Reading a nanobody interface with a DUF5655 domain-containing protein

The starting design is a 123-residue nanobody that sits against a mostly helical face of its target, a DUF5655 domain-containing protein.

Target sequence: MVSVDAQQLFPGALMEIYDVLSARMSGLGSDIVEEFSRTQVSYGAARKFTWLTPISKSKALLTMDMWEEHHGSFVRDIIRFRHDKYTHQVEVRTAADIESVAALGWFEDSAAWGRKQR

Starting binder sequence: EVQLVESGGGVVQPGGSLRLSCAASGFTFSIYFMYWYRQAAGIERELIATILPSGHIFYVDSVKGRFTISRDNSENTMYLQMNSLRAEDTGLYYCTALGVRRLPGGRTFEDYWGQGTLVTVSS

The two are predicted to dock like this:
């Protein structure tokens, strides 16, 4: 069965944001699994670690679980779950925002958390 | 057949300028994500700038304010204007192109790389 959930979930301006994220996630390794739900896309290895959620016609929320807290003025929120999970939320308005996060190495850090590799 | 051909590299003194070009063929240039990467000796390739089909641009902090990326869709050419060059800008500069192909049953990514053009900043 073929699904085109990306077009339904990320229409218009959101498609470029999704395309860049999905390309960066694909580049992390063959063990990375993309999964669509009704409200978001997720990326997982041993466990899910990064999500993209539409929040308007032109904005999305990027959520990344990591082993450590990473700071930046662009980070909307960090939610701490004990000492082994830090959930980072970044508001994304263009695909260039995804590239900014990629340049920091944070997708690799999130994937390491998803792989349970400290 | 896809080709990305970089040109414009050379030797320049600190504070100097260079303009790199990337001539593209074999794909629909205007809809591809276009990137400049660089690689110094003994270091992994690093992204330095991107220009998206939408026109949105990203620069890493180390080049922001000194480098300007642009594209001319009528000439299938991307440019990198490099001003105020520093010794740490020395390296091999790659033009890259990323496309998304949507097919029944999924998506694939087309990732193309040029051979690079060498930039040397030396006193």
């Amino acid at each position: 069965m073929v699904s085109v959930d990306a077009q339904q979930l990320f229409p218009g301006a959101l498609m470029e944001i999704y395309d860049v994220l999905s390309a960066r996630m694909s580049g992390l390794g063959s063990d990375i699994v993309e999964e669509f739900s009704r409200t978001q896309v997720s990326y997982g290895a041993a466990r899910k670690f990064t999500w993209l959620t539409p929040i308007s016609k032109s904005k999305a929320l990027l959520t990344m679980d990591m082993w450590e807290e990473h700071h930046g003025s662009f980070v909307r929120d960090i939610i701490r779950f004990r000492h082994d999970k830090y959930t980072h939320q970044v508001e994304v308005r263009t695909a260039a925002d995804i590239e900014s996060v990629a340049a920091l190495g944070w997708f690799e850090d999130s994937a390491a958390w998803g792989r349970k590799q400290r | 057949e896809v080709q990305l051909v970089e040109s414009g590299g050379g030797v320049v003194q600190p504070g100097g300028s260079l303009r790199l070009s990337c001539a593209a063929s074999g794909f629909t240039f205007s809809i591809y994500f276009m990137y400049w990467y660089r690689q110094a000796a003994g270091i992994e390739r690093e992204l330095i700038a991107t220009i998206l089909p939408s026109g949105h641009i990203f620069y890493v902090d180390s080049v922001k304010g000194r480098f300007t990326i642009s594209r001319d869709n009528s000439e299938n050419t991307m440019y990198l204007q490099m001003n105020s060059l520093r010794a740490e800008d020395t390296g091999l500069y790659y033009c890259t192109a990323l496309g998304v192909r949507r097919l029944p049953g999924g998506r694939t990514f087309e990732d193309y790389w040029g051979q690079g053009t060498l930039v040397t900043v030396s006193s």

Numbering runs sequentially along each chain and follows no antibody scheme. The binder's CDR3 loop lies along the target helix from Met15 to Ser26. CDR1 and CDR2 reach from that helix to a second target stretch, Thr94 to Ala103, while binder framework residue Tyr37 hydrogen-bonds to target Arg24.

All structures and outcomes here are computed predictions, not laboratory measurements. Each trial makes one swap in the baseline, the best design so far.

Q: Binder Leu52, in CDR2, rests against target Glu16 and Ala95. Is the L52S variant likely to gain or lose affinity?

A: It is likely to lose a great deal. The variant has no reliable predicted placement, so there are no new contacts to read. This baseline may depend on leucine's packing to seat CDR2.

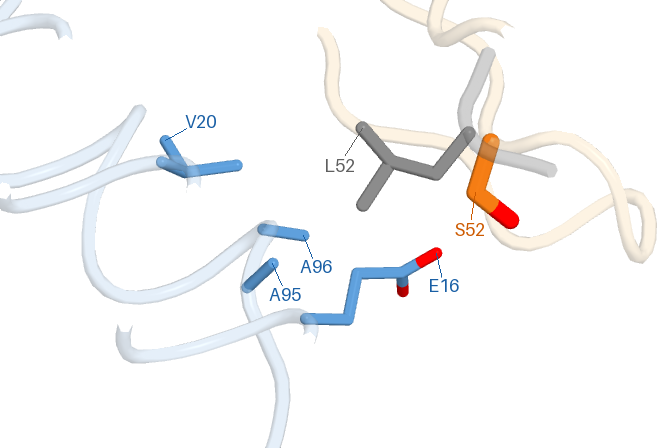
L52S laid onto the baseline's pose, with the old side chain gray, the new one orange, and target Glu16, Val20, Ala95 and Ala96 blue. In every panel, a dashed line is a polar contact in that particular model; only those that persist from model to model count as bonds in the text.

Q: L52G removes the same binder side chain altogether from beside target Glu16 and Ala95. Is the binder expected to become less sticky?

A: Yes, it is predicted to be far less sticky, and again its position is uncertain. Glycine offers no side-chain packing and adds flexibility, either of which could unsettle the loop. The baseline keeps Leu52.

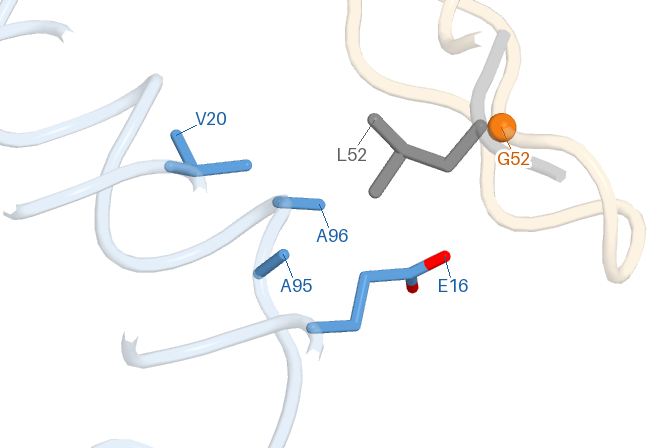
L52G laid onto the baseline's pose, near target Glu16, Val20, Ala95 and Ala96.

Q: Binder Asp111, in CDR3, makes no consistent contact with the target. How does D111Y compare with the baseline in predicted affinity?

A: It outperforms the baseline by a wide computed margin and is carried forward. The new tyrosine only grazes target Ala23, too little to explain such a gain. Removing a negative charge may help against a site with several acidic residues, or the ring may steady the loop.

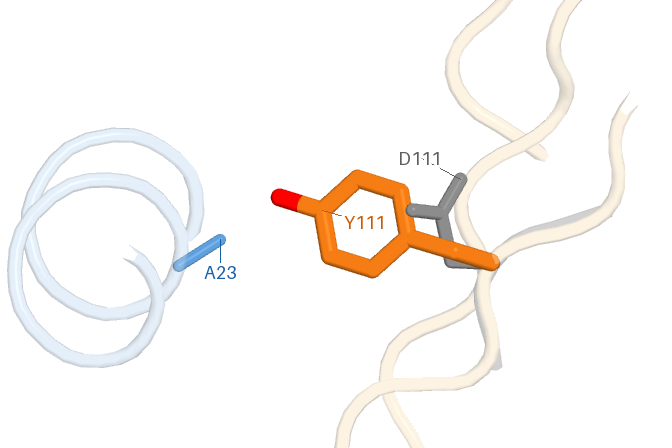
D111Y beside target Ala23.

Q: Binder His56, in CDR2, leans on target Thr94, a loop residue. Would H56Y hurt predicted binding?

A: Yes, it is predicted to hurt, so histidine stays. Tyrosine touches the same threonine, while binder Arg102 loses its contact with target Met15. The larger ring gains no new partner and may shift how the binder sits.

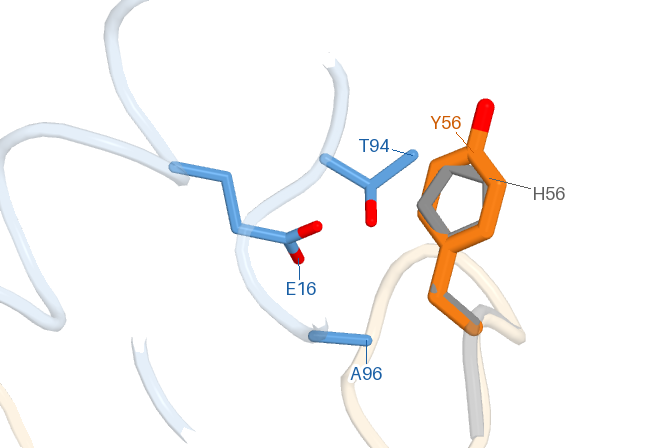
H56Y with target Glu16, Thr94 and Ala96.

Q: In the current baseline, binder Arg107 in CDR3 lies against target Tyr18 and forms a salt bridge with target Asp19. Does R107K improve modelled binding?

A: Yes, modelled binding improves, and the baseline becomes D111Y/R107K. Lysine still lies against target Tyr18, hydrogen-bonds to it and to target Ser22, and makes its salt bridge with Glu34 on a target strand. Its compact charged tip seems to suit this polar cluster better than arginine's broad, flat one.

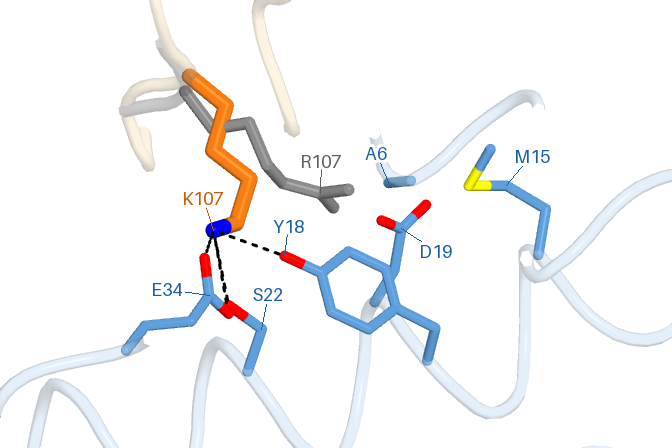
R107K with target residues including Tyr18, Asp19, Ser22 and Glu34.

Q: Binder Arg102, also in CDR3, touches target Met15 and pairs its charge with target Asp19. For predicted binding, is R102Y an upgrade or a downgrade?

A: Neither; it is a sideways move in the prediction, and arginine stays. Tyrosine contacts target Ser3, Met15 and Asp19 and hydrogen-bonds to the aspartate. That bond and the wider packing plausibly offset the lost salt bridge.

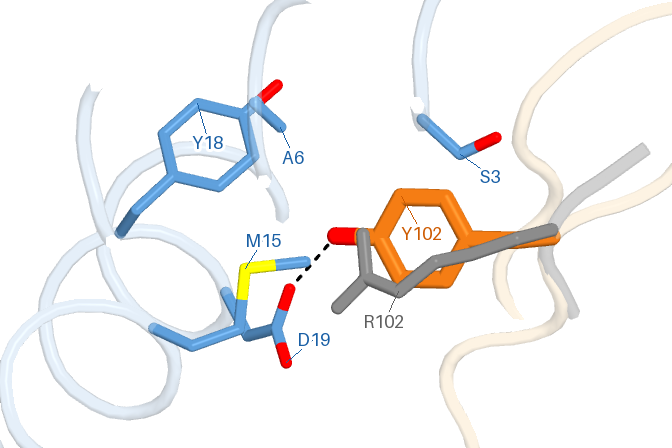
R102Y with target Ser3, Ala6, Met15, Tyr18 and Asp19.

Q: Binder Leu52 still rests against target Glu16 and Ala95. Made on the D111Y/R107K baseline, is L52S likely to gain or lose affinity?

A: It is likely to gain a great deal, and the swap joins the baseline. Serine touches target Glu16 and hydrogen-bonds to it. Nearby, binder Pro53 meets that glutamate and binder Phe33 reaches target Asp19. The hydrogen bond to target Arg24 passes from binder Tyr37 to Tyr35, and binder Lys107 stops packing against target Tyr18.

The same swap fares very badly in the starting design, so context matters. Perhaps once the altered CDR3 holds the binder in place, a small polar residue lets CDR2 settle closer. The trials do not separate the roles of D111Y and R107K in this reversal.

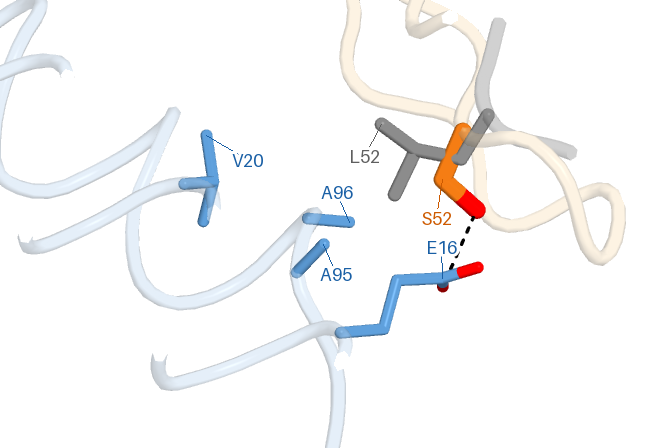
L52S with target Glu16, Val20, Ala95 and Ala96.

Q: Binder Phe58, in CDR2, spreads across target Ala96, Glu99, Ser100 and Ala103. With F58L, is the binder expected to become less sticky?

A: Yes, less sticky by prediction, so the swap is dropped. Leucine keeps target Glu99 and Ser100 but misses both alanines. It is hydrophobic too, yet apparently too small to span these turns of helix.

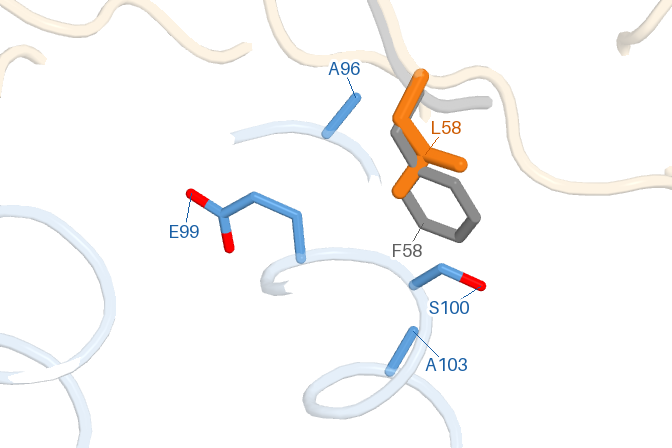
F58L with target Ala96, Glu99, Ser100 and Ala103.

Q: Binder Phe109, in CDR3, covers target Ser22, Ala23 and Ser26. How does F109N compare with the baseline in expected affinity?

A: It is expected to fall short, and phenylalanine stays. Asparagine touches target Ala23 and hydrogen-bonds to target Ser26. Binder Lys107 regains packing against target Tyr18 but loses its hydrogen bond there and its salt bridge to target Glu34. Binder Tyr35 also loses its bond to target Arg24. Small side chains leave room for a ring on this helix, and one new hydrogen bond seems a poor substitute for that cover.

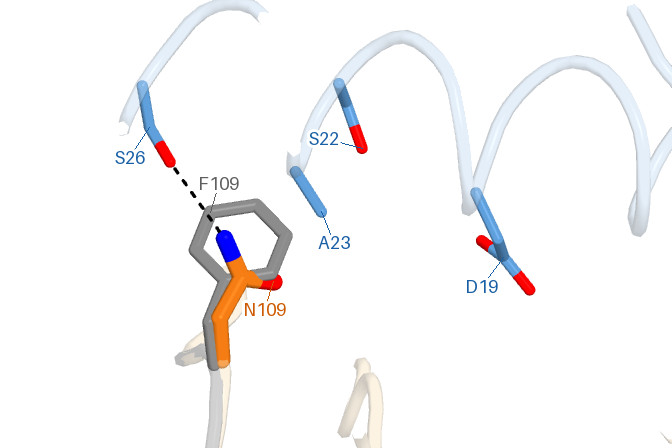
F109N with target Asp19, Ser22, Ala23 and Ser26.

Q: Binder Tyr35, in CDR1, lies against target Arg24 and Glu99 and hydrogen-bonds to both. Would Y35N hurt the modelled grip?

A: Yes, it is predicted to hurt badly, and the baseline stands. Asparagine finds no lasting target contact. Binder Ser52 also loses its packing against target Glu16, and binder Tyr111 loses a hydrogen bond that it makes in this baseline to the backbone of target Ala23. Asparagine is probably too short to link the two target helices as tyrosine does.

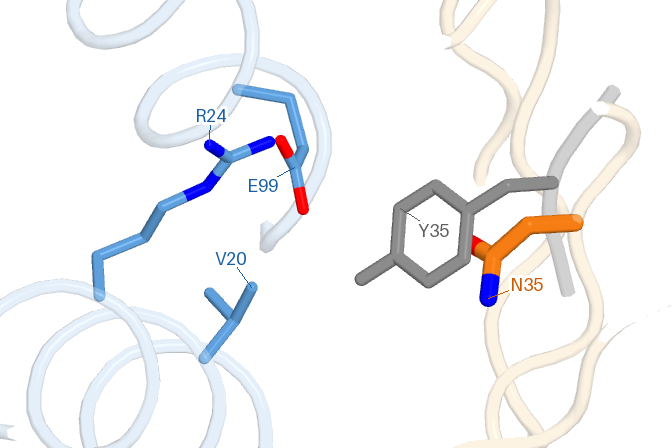
Y35N with target Val20, Arg24 and Glu99.

Q: Binder Ser52 sits against target Glu16 and hydrogen-bonds to it. Does S52K improve predicted binding?

A: No, it makes predicted binding far worse, so serine stays. No dependable arrangement of the complex emerges. A positive charge beside glutamate looks attractive, but lysine may be too long for the space around this position.

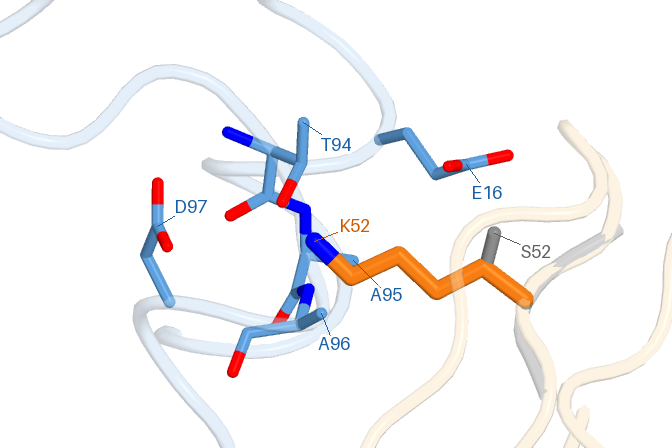
S52K laid onto the baseline's pose, near target Glu16, Thr94, Ala95, Ala96 and Asp97.

Q: Binder Lys107 hydrogen-bonds to target Tyr18 and Ser22 and pairs with target Glu34. For computed binding, is K107E an upgrade or a downgrade?

A: A large predicted downgrade, and it is not kept. The binder cannot be placed with confidence, so the reason is an inference. Glutamate would probably be repelled by target Glu34 and Asp19, the respective partners of lysine and arginine here.

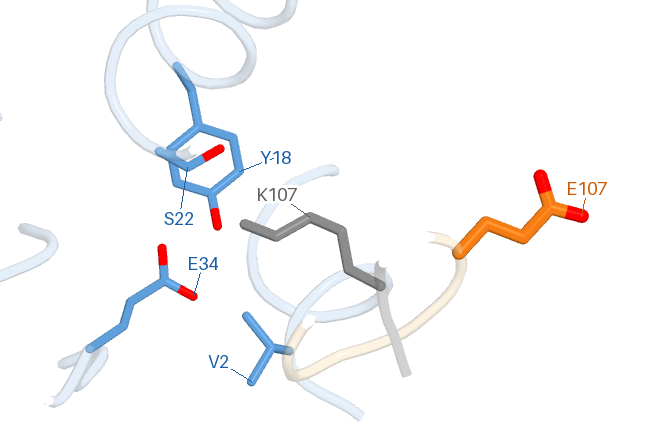
K107E laid onto the baseline's pose, near target Val2, Tyr18, Ser22 and Glu34.

Q: Binder Gly106, in CDR3, just brushes target Met1. Is G106S likely to gain or lose affinity?

A: Likely neither; predicted affinity holds, and glycine stays. Serine makes no persistent target contact, which suggests that this position contributes little directly.

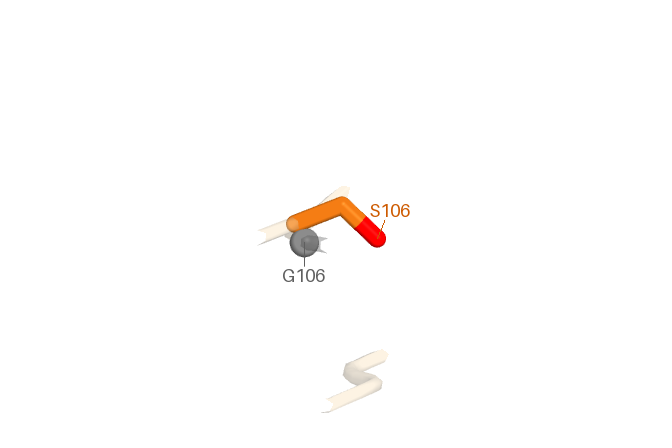
G106S, with no target residue near enough to draw.

Q: Its neighbour, binder Gly105, also has only a glancing contact with target Met1. With G105K, is the binder expected to become less sticky?

A: No, it is predicted to be about equally sticky, and the baseline is unchanged. The new lysine finds no regular partner, so it probably faces solvent. Elsewhere, binder Lys107 gains packing against target Tyr18, while binder Tyr111 loses its bond to target Ala23.

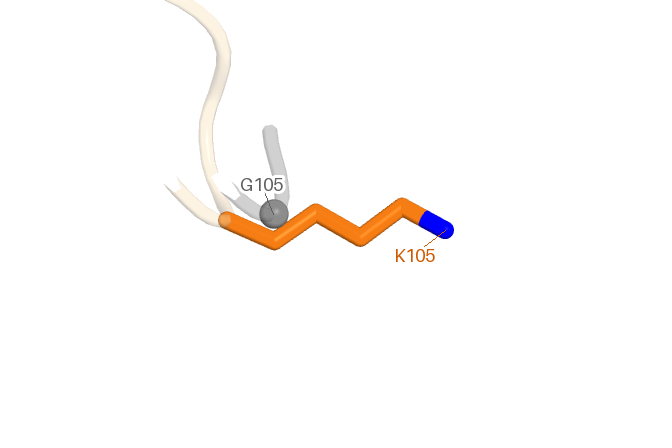
G105K, with no target residue near enough to draw.

Q: Binder Val100, in CDR3, rests on target Asp19. How does V100T compare with the baseline in predicted affinity?

A: It is predicted to fall far short, so valine stays. Threonine touches the same aspartate, and binder Tyr35 loses its hydrogen bond to target Arg24. These contacts hardly explain so large a drop. The two side chains have similar shapes, so the cost may come from burying a hydroxyl without a good partner.

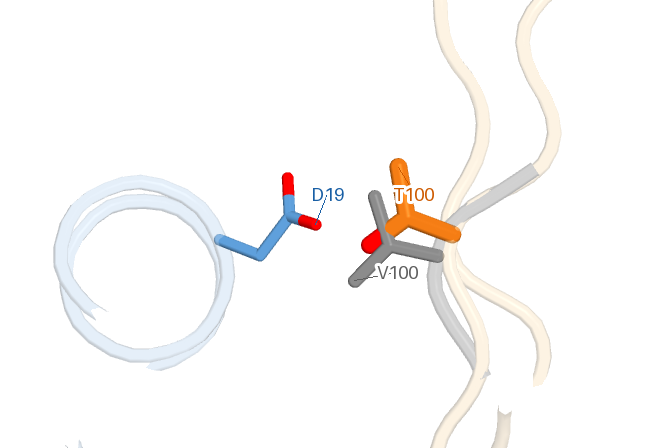
V100T beside target Asp19.

Q: Binder Phe58 lays its ring over target Ala96, Glu99, Ser100 and Ala103. Would F58N hurt expected binding?

A: Yes, it is predicted to hurt, and the ring is kept. Asparagine reaches the first three but not target Ala103. Binder Tyr35 and Tyr111 also lose their hydrogen bonds to target Arg24 and Ala23, respectively. As with leucine, a smaller side chain seems to cover too little of the helix.

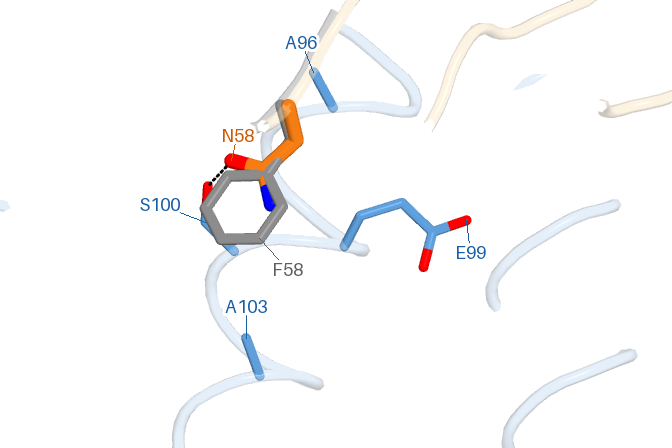
F58N with target Ala96, Glu99, Ser100 and Ala103.

The best design of the series is L52S/R107K/D111Y, which ranks far above the start and has a confidently predicted interface.

Final binder sequence: EVQLVESGGGVVQPGGSLRLSCAASGFTFSIYFMYWYRQAAGIERELIATISPSGHIFYVDSVKGRFTISRDNSENTMYLQMNSLRAEDTGLYYCTALGVRRLPGGKTFEYYWGQGTLVTVSS

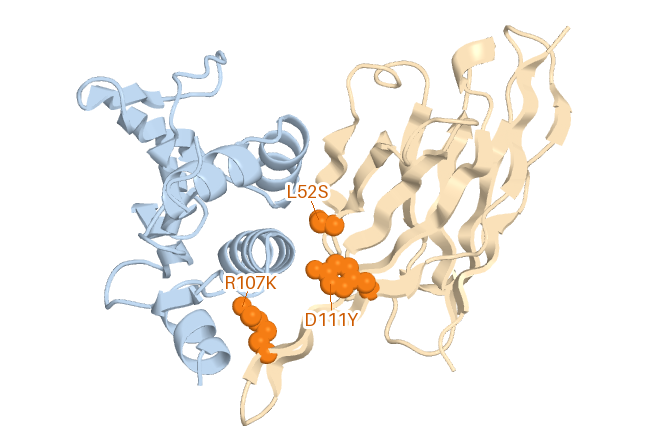
The whole final complex, with the target pale blue, the binder pale orange and the side chains of L52S/R107K/D111Y as orange spheres.

For this target, the predictions favor aromatic side chains across its helices. Binder Tyr35 links target Arg24 and Glu99, while binder Phe58 and Phe109 cover patches rich in alanine and serine. Tyrosine is also strongly preferred to aspartate at binder position 111, beside target Ala23.

Around the target's acidic residues, the predictions favor binder Lys107 for target Glu34, nonpolar binder Val100 against target Asp19, and a small hydrogen-bond donor, binder Ser52, for target Glu16. That serine is favored only in the design that already carries both CDR3 swaps. Binder position 102 accepts arginine or tyrosine, and positions 105 and 106 tolerate the swaps tried.

The binder changes that the predictions disfavor are shrinking the rings at 35, 58 or 109, enlarging His56 to tyrosine, putting a negative charge at 107 or a hydroxyl at 100, and, in the designs tried, placing lysine or glycine at 52.